# Substitutions in a helical minibinder against a DUF2384 protein

Target, a DUF2384 domain-containing protein from Oceanospirillaceae: MIDEWVPSTEGSAKISASELQQCLAVTALMAGDSSQAEQQLGEDTVKTLRSHIQLTEEQWQPALETFSADELFQLATFFTLAEMKFSGWQCGAKNPAIWIFRTLKRNGQLPEKDAIRHLKSLTDNRYIPYGSAL

Starting binder, 79 residues: MNVVERLREELKKASPENKFYALLAGTNLRLYERAMREKDYKMALAYLQMIIVLTKQMGLEEFAEEFRKIYDEIDKALQ

The two are predicted to dock like this:
Amino acid sequence: MIDEWVPSTEGSAKISASELQQCLAVTALMAGDSSQAEQQLGEDTVKTLRSHIQLTEEQWQPALETFSADELFQLATFFTLAEMKFSGWQCGAKNPAIWIFRTLKRNGQLPEKDAIRHLKSLTDNRYIPYGSAL
Amino acid sequence: MNVVERLREELKKASPENKFYALLAGTNLRLYERAMREKDYKMALAYLQMIIVLTKQMGLEEFAEEFRKIYDEIDKALQ
């Protein structure tokens, strides 16, 4: 089997709307001192979210369908910055921000291009926003 | 104009170095307004806290103080 399918995510892994709401609640802290965001989330939540970044786009889609465009943009901001600032969160082409931006694009709800350009300047992940390295 | 409308006008004036903070503040203002309409007061307080943080980062202390007062009123009402 391929590496993206691991036992810890098998059948029991489900992305919780409650956990994503906690990401929404701290995203502004990620733009500054991310240690405050990490403290507010708590160790258990951070570990659970880290396990979710290994999940496929198909596994993310149901949870993402429950959020508005503004919530999706804030979540994409959170995961873009978390990859850069949280230890052990590097995921490249598997970053959930990519699934979120694809959802925004499919829904015709993309933010202004200037907003996306600014976010890209805060990450070295070449796959953000849509999964192409270019 | 109410404080939300006043902040929106101020965010349009954001300097280049504050543009990302201004973008986030605008997003959190919309999220706050939606949370209040839906009576999701837990999330409304969270978005207010983010607005306070962001306005402080941009040097907009008067706005941070005004949003802190709103935060405290809602928090007290929920106790």

The site had two main parts. Binder helix 2 lay across target D70, E71, F73, Q74 and T77, reaching S68 on one side and A115, H118, L119 and L122 on the other. Binder helix 3 faced the target's helical stretch from Q21 to L29. All structures and outcomes here were computed, and no affinity was measured. Each design was built on the best one so far, called the working design.

## The nonpolar contacts of both helices

The first design carried M50L in helix 3, where the methionine had rested against target A25, V26, A28 and L29. It was predicted to outperform the starting binder and became the working design. Leucine kept A25, V26 and A28 but gave up L29, and binder F20 lost target T77. A shorter, less flexible side chain may have settled more readily against these small residues.

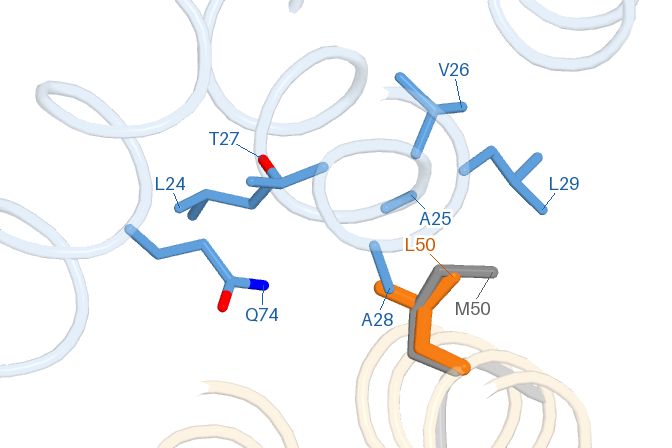
M50L beside target A25, V26, A28 and L29, with the old side chain gray, the new one orange and target residues blue. These views use one predicted model apiece and draw its polar contacts as dashes; some don't hold up in repeat predictions, and the text doesn't count them.

In helix 2, L23I replaced a leucine that touched target F73 and A115. The predicted verdict was improvement, and the substitution was carried forward with M50L. Isoleucine held both partners and added H118, while binder F20 regained target T77. Moving the branch closer to the backbone probably gave a better fit without sacrificing nonpolar character.

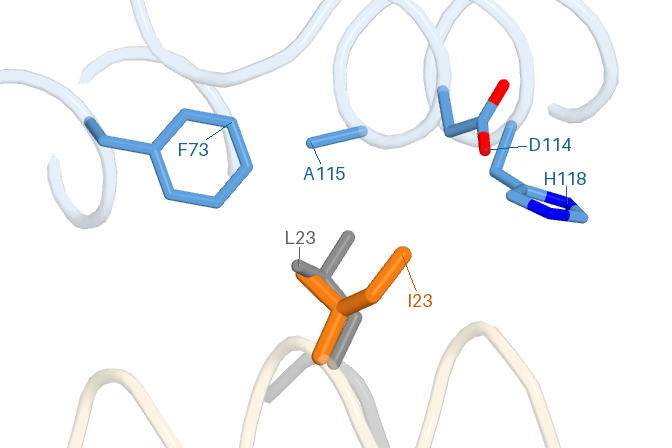
L23I among target F73, D114, A115 and H118.

## The flank near target A25, S68 and Q74

R34N and A46F were introduced together. Binder R34 had made a hydrogen bond to target S68 and a salt bridge to E71, and binder A46 had touched target A25. Bearing both, the binder was predicted to bind far less strongly. N34 found no lasting partner, F46 still reached only A25, and binder M43 and Y47 came away from target Q21 and L24. The ring may have displaced helix 3, but the effects of the two substitutions could not be separated.

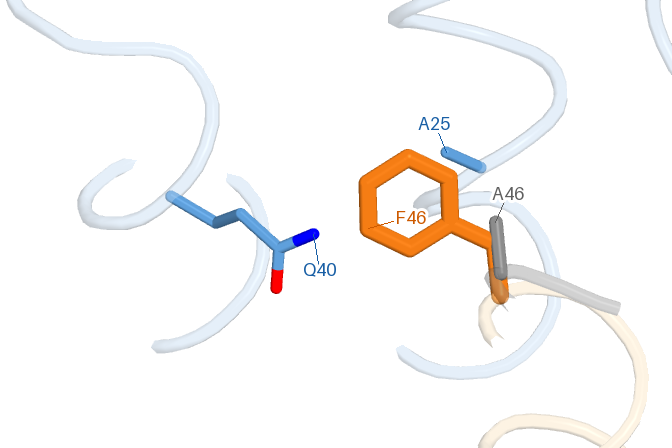
A46F with target A25 and Q40.

A46M then changed only the alanine facing target A25. This design fell far below the working design in the prediction. Methionine gained no partner, while binder K19 and I23 lost target H118 and binder L31 lost Q74. With leucine at binder position 50, the added bulk seemed to disturb the seating of helix 2 as well.

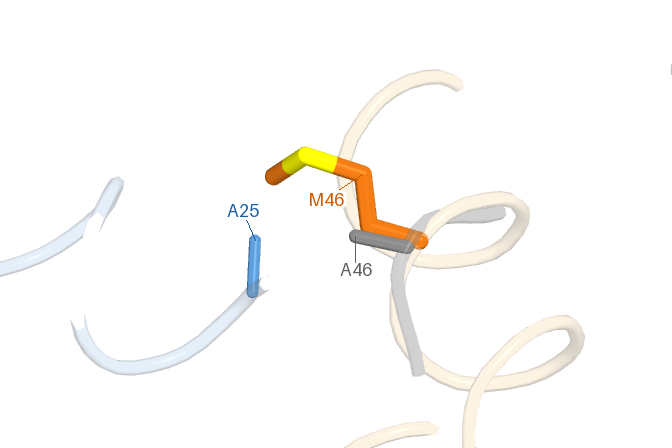
A46M facing target A25.

The next design combined N28R and R34Q, replacing the binder's hydrogen bond donors to target Q74 and S68 and its salt bridge partner for E71. The computed outcome was severe impairment. The complex had no reliable predicted arrangement, so new contacts could not be read. A long arginine may have fitted poorly where a short amide had met Q74, though neither substitution was tested alone.

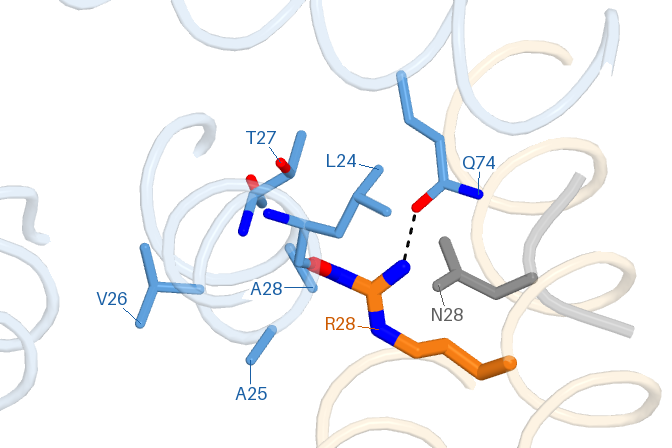
N28R near target Q74 and the stretch from L24 to A28.

## The middle of helix 2 and a position away from the site

Binder L24 only grazed target A28, A31, Q74 and T77. With L24E, the binder was expected to bind less strongly. Glutamate retained just a faint contact with A28. A carboxylate is costly to shield from water, and these uncharged neighbours probably offered little in return.

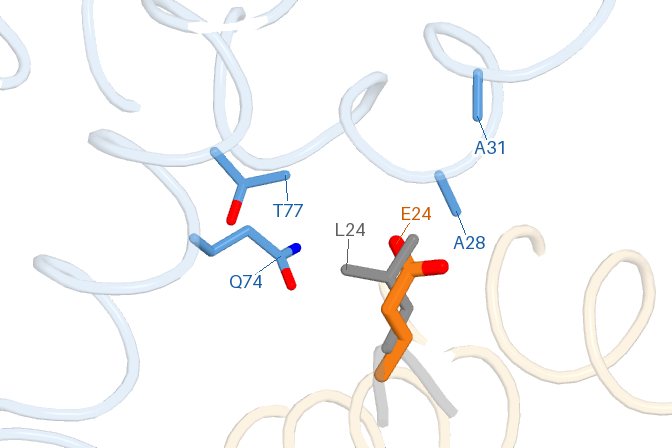
L24E near target A28, A31, Q74 and T77.

R68Q changed a residue in binder helix 4 that had no persistent contact with the target. Its predicted standing about matched that of the working design, which was retained. Glutamine made no steady contact either, as expected for a position away from the interface.

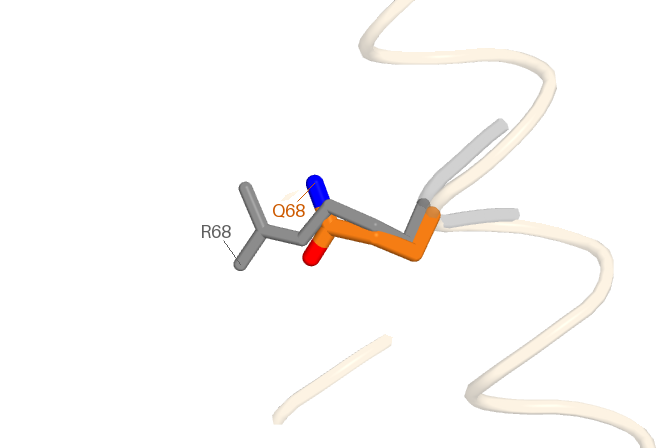
R68Q, with no target residue close enough to be drawn.

## The edges near target H118 and Q21

One design paired K19R with Y47W. The binder's lysine had lain against target H118 and its tyrosine against target L24. The prediction was a large impairment. R19 kept H118, and W47 kept L24 and reached E71, but binder R34 lost both S68 and E71, and binder L31 lost Q74. The larger indole may have crowded helix 2 near E71, although a contribution from K19R could not be excluded.

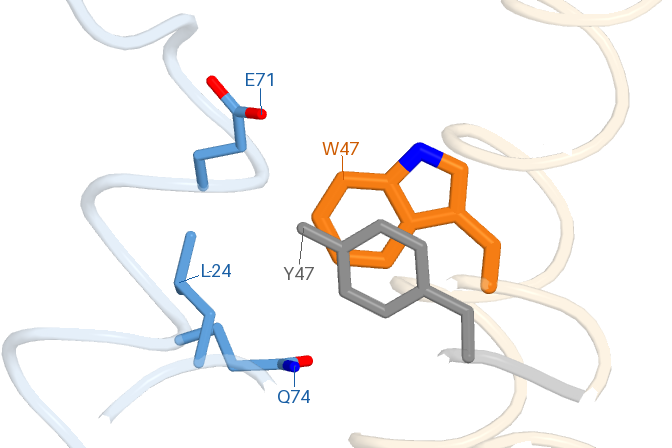
Y47W beside target L24, E71 and Q74.

In the working design, binder M43 covered target Q21 and L24. Bearing M43Q, the binder was modelled as binding much less strongly. Glutamine formed a hydrogen bond to Q21 but lost the packing against both residues. An exposed hydrogen bond, competing with water, was probably a poor exchange for nonpolar contact.

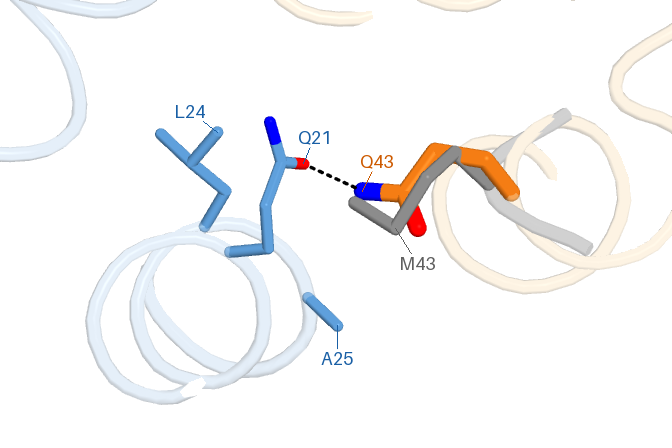
M43Q with target Q21, L24 and A25.

I23Q and M43L came next, altering the binder's contacts with target F73, A115 and H118 and with target Q21 and L24. The pair was predicted to underperform the working design by a wide margin. No dependable binding geometry emerged. An amide against F73 could have been unfavorable, and leucine might have lacked methionine's reach, but either or both could have been responsible.

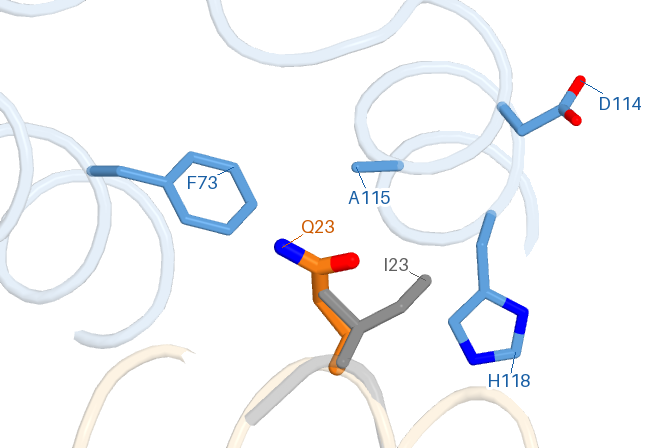
I23Q among target F73, D114, A115 and H118.

## The acidic patch and its neighbours

R30N and L31V changed adjacent binder residues. R30 had packed against target D70 and formed a salt bridge with it, while L31 had touched D70, E71 and Q74. The predicted verdict was strong impairment. The binder shifted on the target, leaving N30 without a steady partner and V31 just brushing E71. Binder K19 traded H118 for a salt bridge to E112, I23 lost A115 and H118, and binder F20 and L24 met F73. Shortening two neighbouring side chains may have removed support for the original placement.

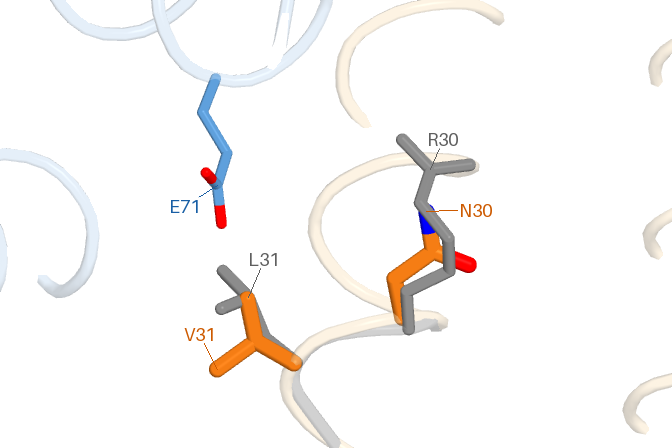
L31V and R30N with target E71, the old binder laid onto the new pose.

N28L and L50W replaced the binder's hydrogen bond to target Q74 and the leucine lying on target A25, V26 and A28. With both, predicted binding was far weaker. The model gave no trustworthy placement. Leucine cannot make the amide's hydrogen bond, and tryptophan may have been too large so close to the target helix, but their shares were unresolved.

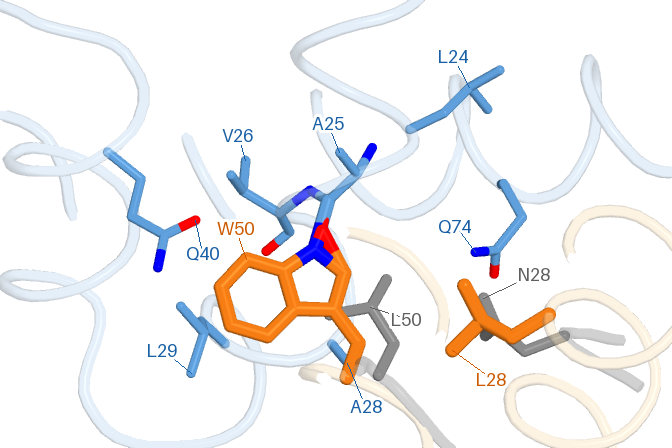
L50W and N28L near target L24, A25, V26, A28, L29, Q40 and Q74.

K19N and V53A shortened the binder residues touching target H118 and L29, respectively. This design ranked below the working design in the prediction. N19 stayed against H118 and added a hydrogen bond to it, whereas A53 no longer reached the target. Losing the cover over L29 was a plausible cost, though it was not isolated.

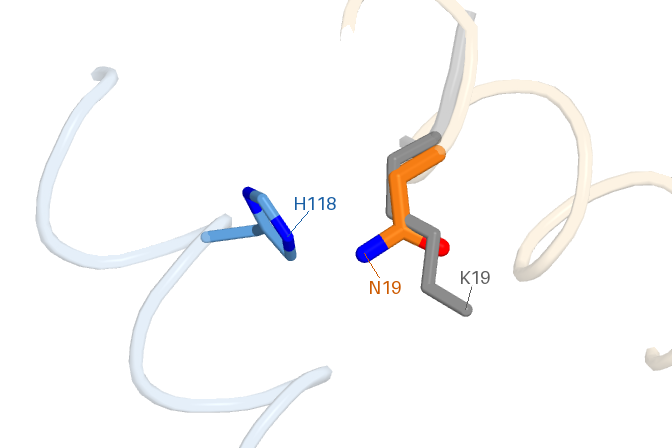
K19N beside target H118.

R30N was then made alone, again replacing the arginine paired with target D70. The computed verdict was essentially no change, and the working design stayed. Asparagine packed against D70 and hydrogen-bonded to it, while binder R34 lost its salt bridge to E71. A neutral donor therefore seemed sufficient, which pointed to L31V, alone or in combination, as the source of the earlier loss.

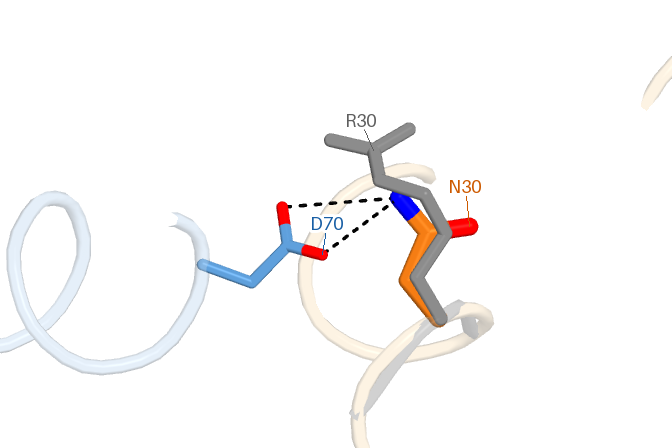
R30N facing target D70.

R34Y replaced the binder arginine that bridged target S68 and E71. The binder was predicted to bind with about the same strength, and the substitution was not kept. Tyrosine made no lasting target contact. The arginine's polar interactions thus appeared dispensable, casting more suspicion on A46F and N28R in the earlier pairs without proving either responsible.

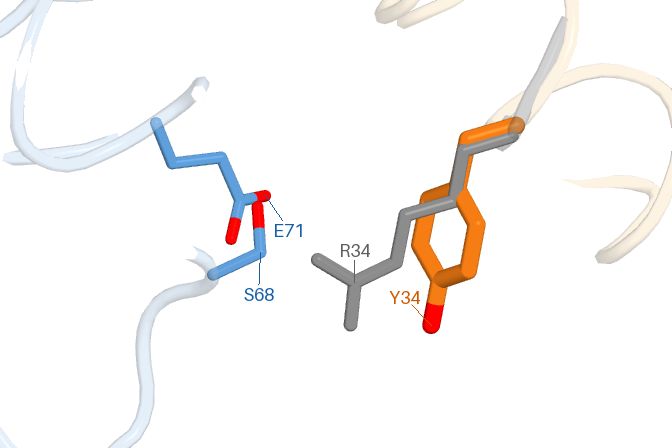
R34Y near target S68 and E71.

## Helix 3 along target A25 to A28

Binder L54 sat against target A28. The L54F design was predicted to fall far short of the working design. Phenylalanine still touched only A28, while binder F20, I23 and L31 lost target T77, H118 and Q74, respectively. The broad, rigid ring may have propped the binder away from the target.

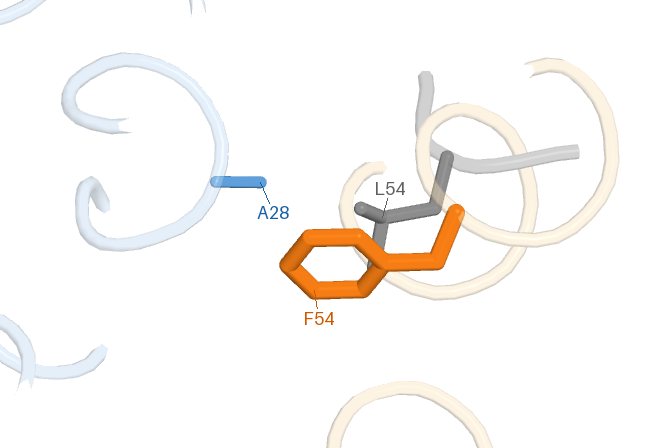
L54F against target A28.

A46M returned, this time with L50Q. Binder A46 had touched target A25, and binder L50 had covered A25, V26 and A28. The predicted verdict was improvement, and this became the working design.

Q50 preserved the leucine's packing and added hydrogen bonds to the backbone of target L24, A25, T27 and A28. M46 now reached Q40 as well as A25. In helix 2, binder K19 left H118 for D114 and a salt bridge with E112, and I23 lost A115 and H118. Because A46M alone had fared so badly, glutamine evidently changed the outcome, perhaps by anchoring helix 3 to the target backbone in a position that accommodated methionine. L50Q was never tested alone, so its independent benefit remained unknown.

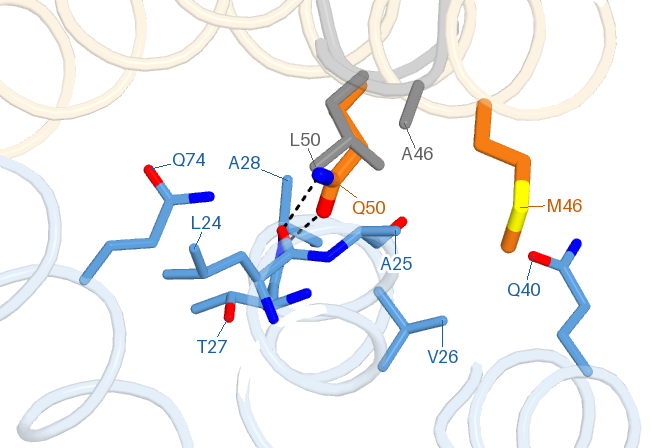
L50Q and A46M with target L24 to A28, Q40 and Q74.

## The surroundings of target E71

In the new working design, binder L31 lay against target L24 and E71. With L31Q, the binder was expected to bind less strongly. Glutamine hydrogen-bonded to E71 but lost the packing. Binder Q50 gained a backbone hydrogen bond to target V26, while K19 lost D114 and R30 lost its packing on E71. As at binder position 43, a polar contact seemed not to repay the loss of nonpolar surface.

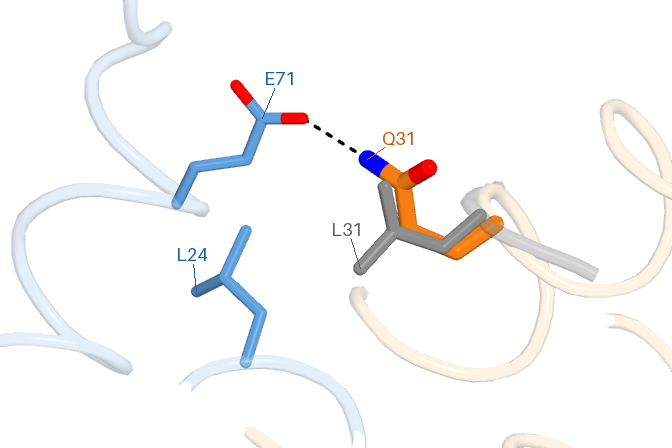
L31Q between target L24 and E71.

R30E was combined with L54R. Binder R30 now made salt bridges to target D70 and E71 and a hydrogen bond to S68, and binder L54 still touched target A28. The pair roughly matched the working design in the prediction and was not adopted. E30 sat near the like charge of D70, R54 kept A28, and binder V53 also reached A28. Binder Q50 exchanged its backbone bond to A25 for one to V26, and K19 lost D114. The contacts did not explain why the charge reversal cost so little, and the two substitutions may have offset each other.

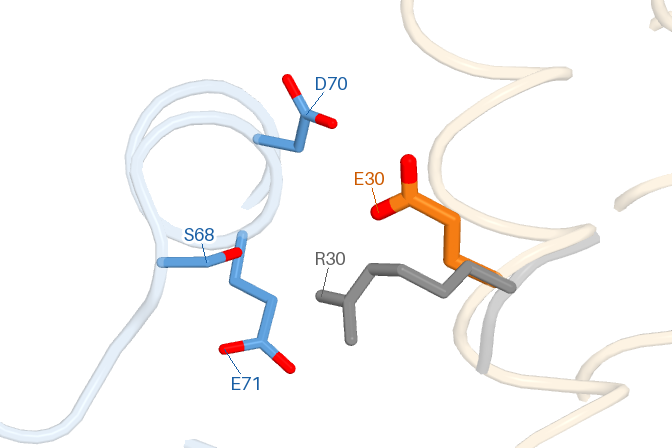
R30E near target S68, D70 and E71.

## The resulting binder

The best design came from the A46M and L50Q step and differed from the start by L23I, A46M and M50Q. It was predicted to bind far better than the starting binder, with a confidently modelled interface.

Final binder: MNVVERLREELKKASPENKFYAILAGTNLRLYERAMREKDYKMALMYLQQIIVLTKQMGLEEFAEEFRKIYDEIDKALQ

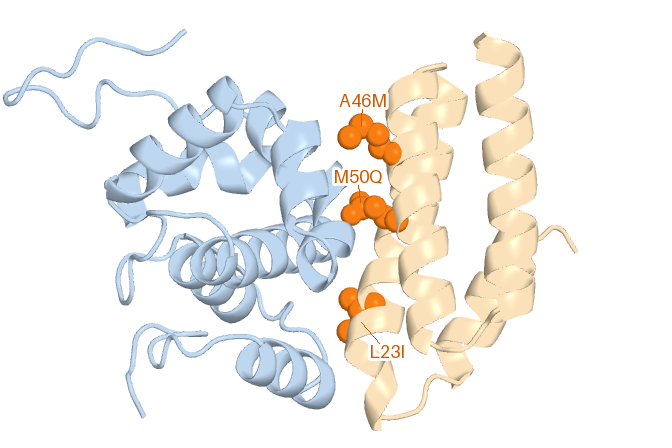
The whole final complex, with the target pale blue, the binder pale orange and side chains that differ from the start as orange spheres.

## What the predictions favored at this site

On helix 2, the predictions favored nonpolar side chains: isoleucine at binder position 23 against target F73, leucine at 24 beside F73 and Q74, and leucine at 31 against target L24 and E71. Binder F20, never varied, spanned target F73, T77, A115, H118, L119 and L122. Binder N28 kept its hydrogen bond to Q74, and both designs replacing it fared badly, though each carried another substitution. The arginines at binder positions 30 and 34 looked well matched to the acidic patch, yet each could be replaced with little predicted effect.

On helix 3, the favored combination was glutamine at binder position 50, bonding to the backbone of target L24 to A28, with methionine at 46 reaching A25 and Q40. Methionine was also preferred to glutamine at binder position 43, although that comparison preceded the final arrangement, in which M43 was no longer among the contacts.

The predictions argued against a carboxylate at binder position 24, trading nonpolar packing for a hydrogen bond at 31 or 43, and enlarging 46 while leucine occupied 50. They also disfavored new aromatic bulk on helix 3, clearly at 54 and, from paired substitutions only, at 46, 47 and 50.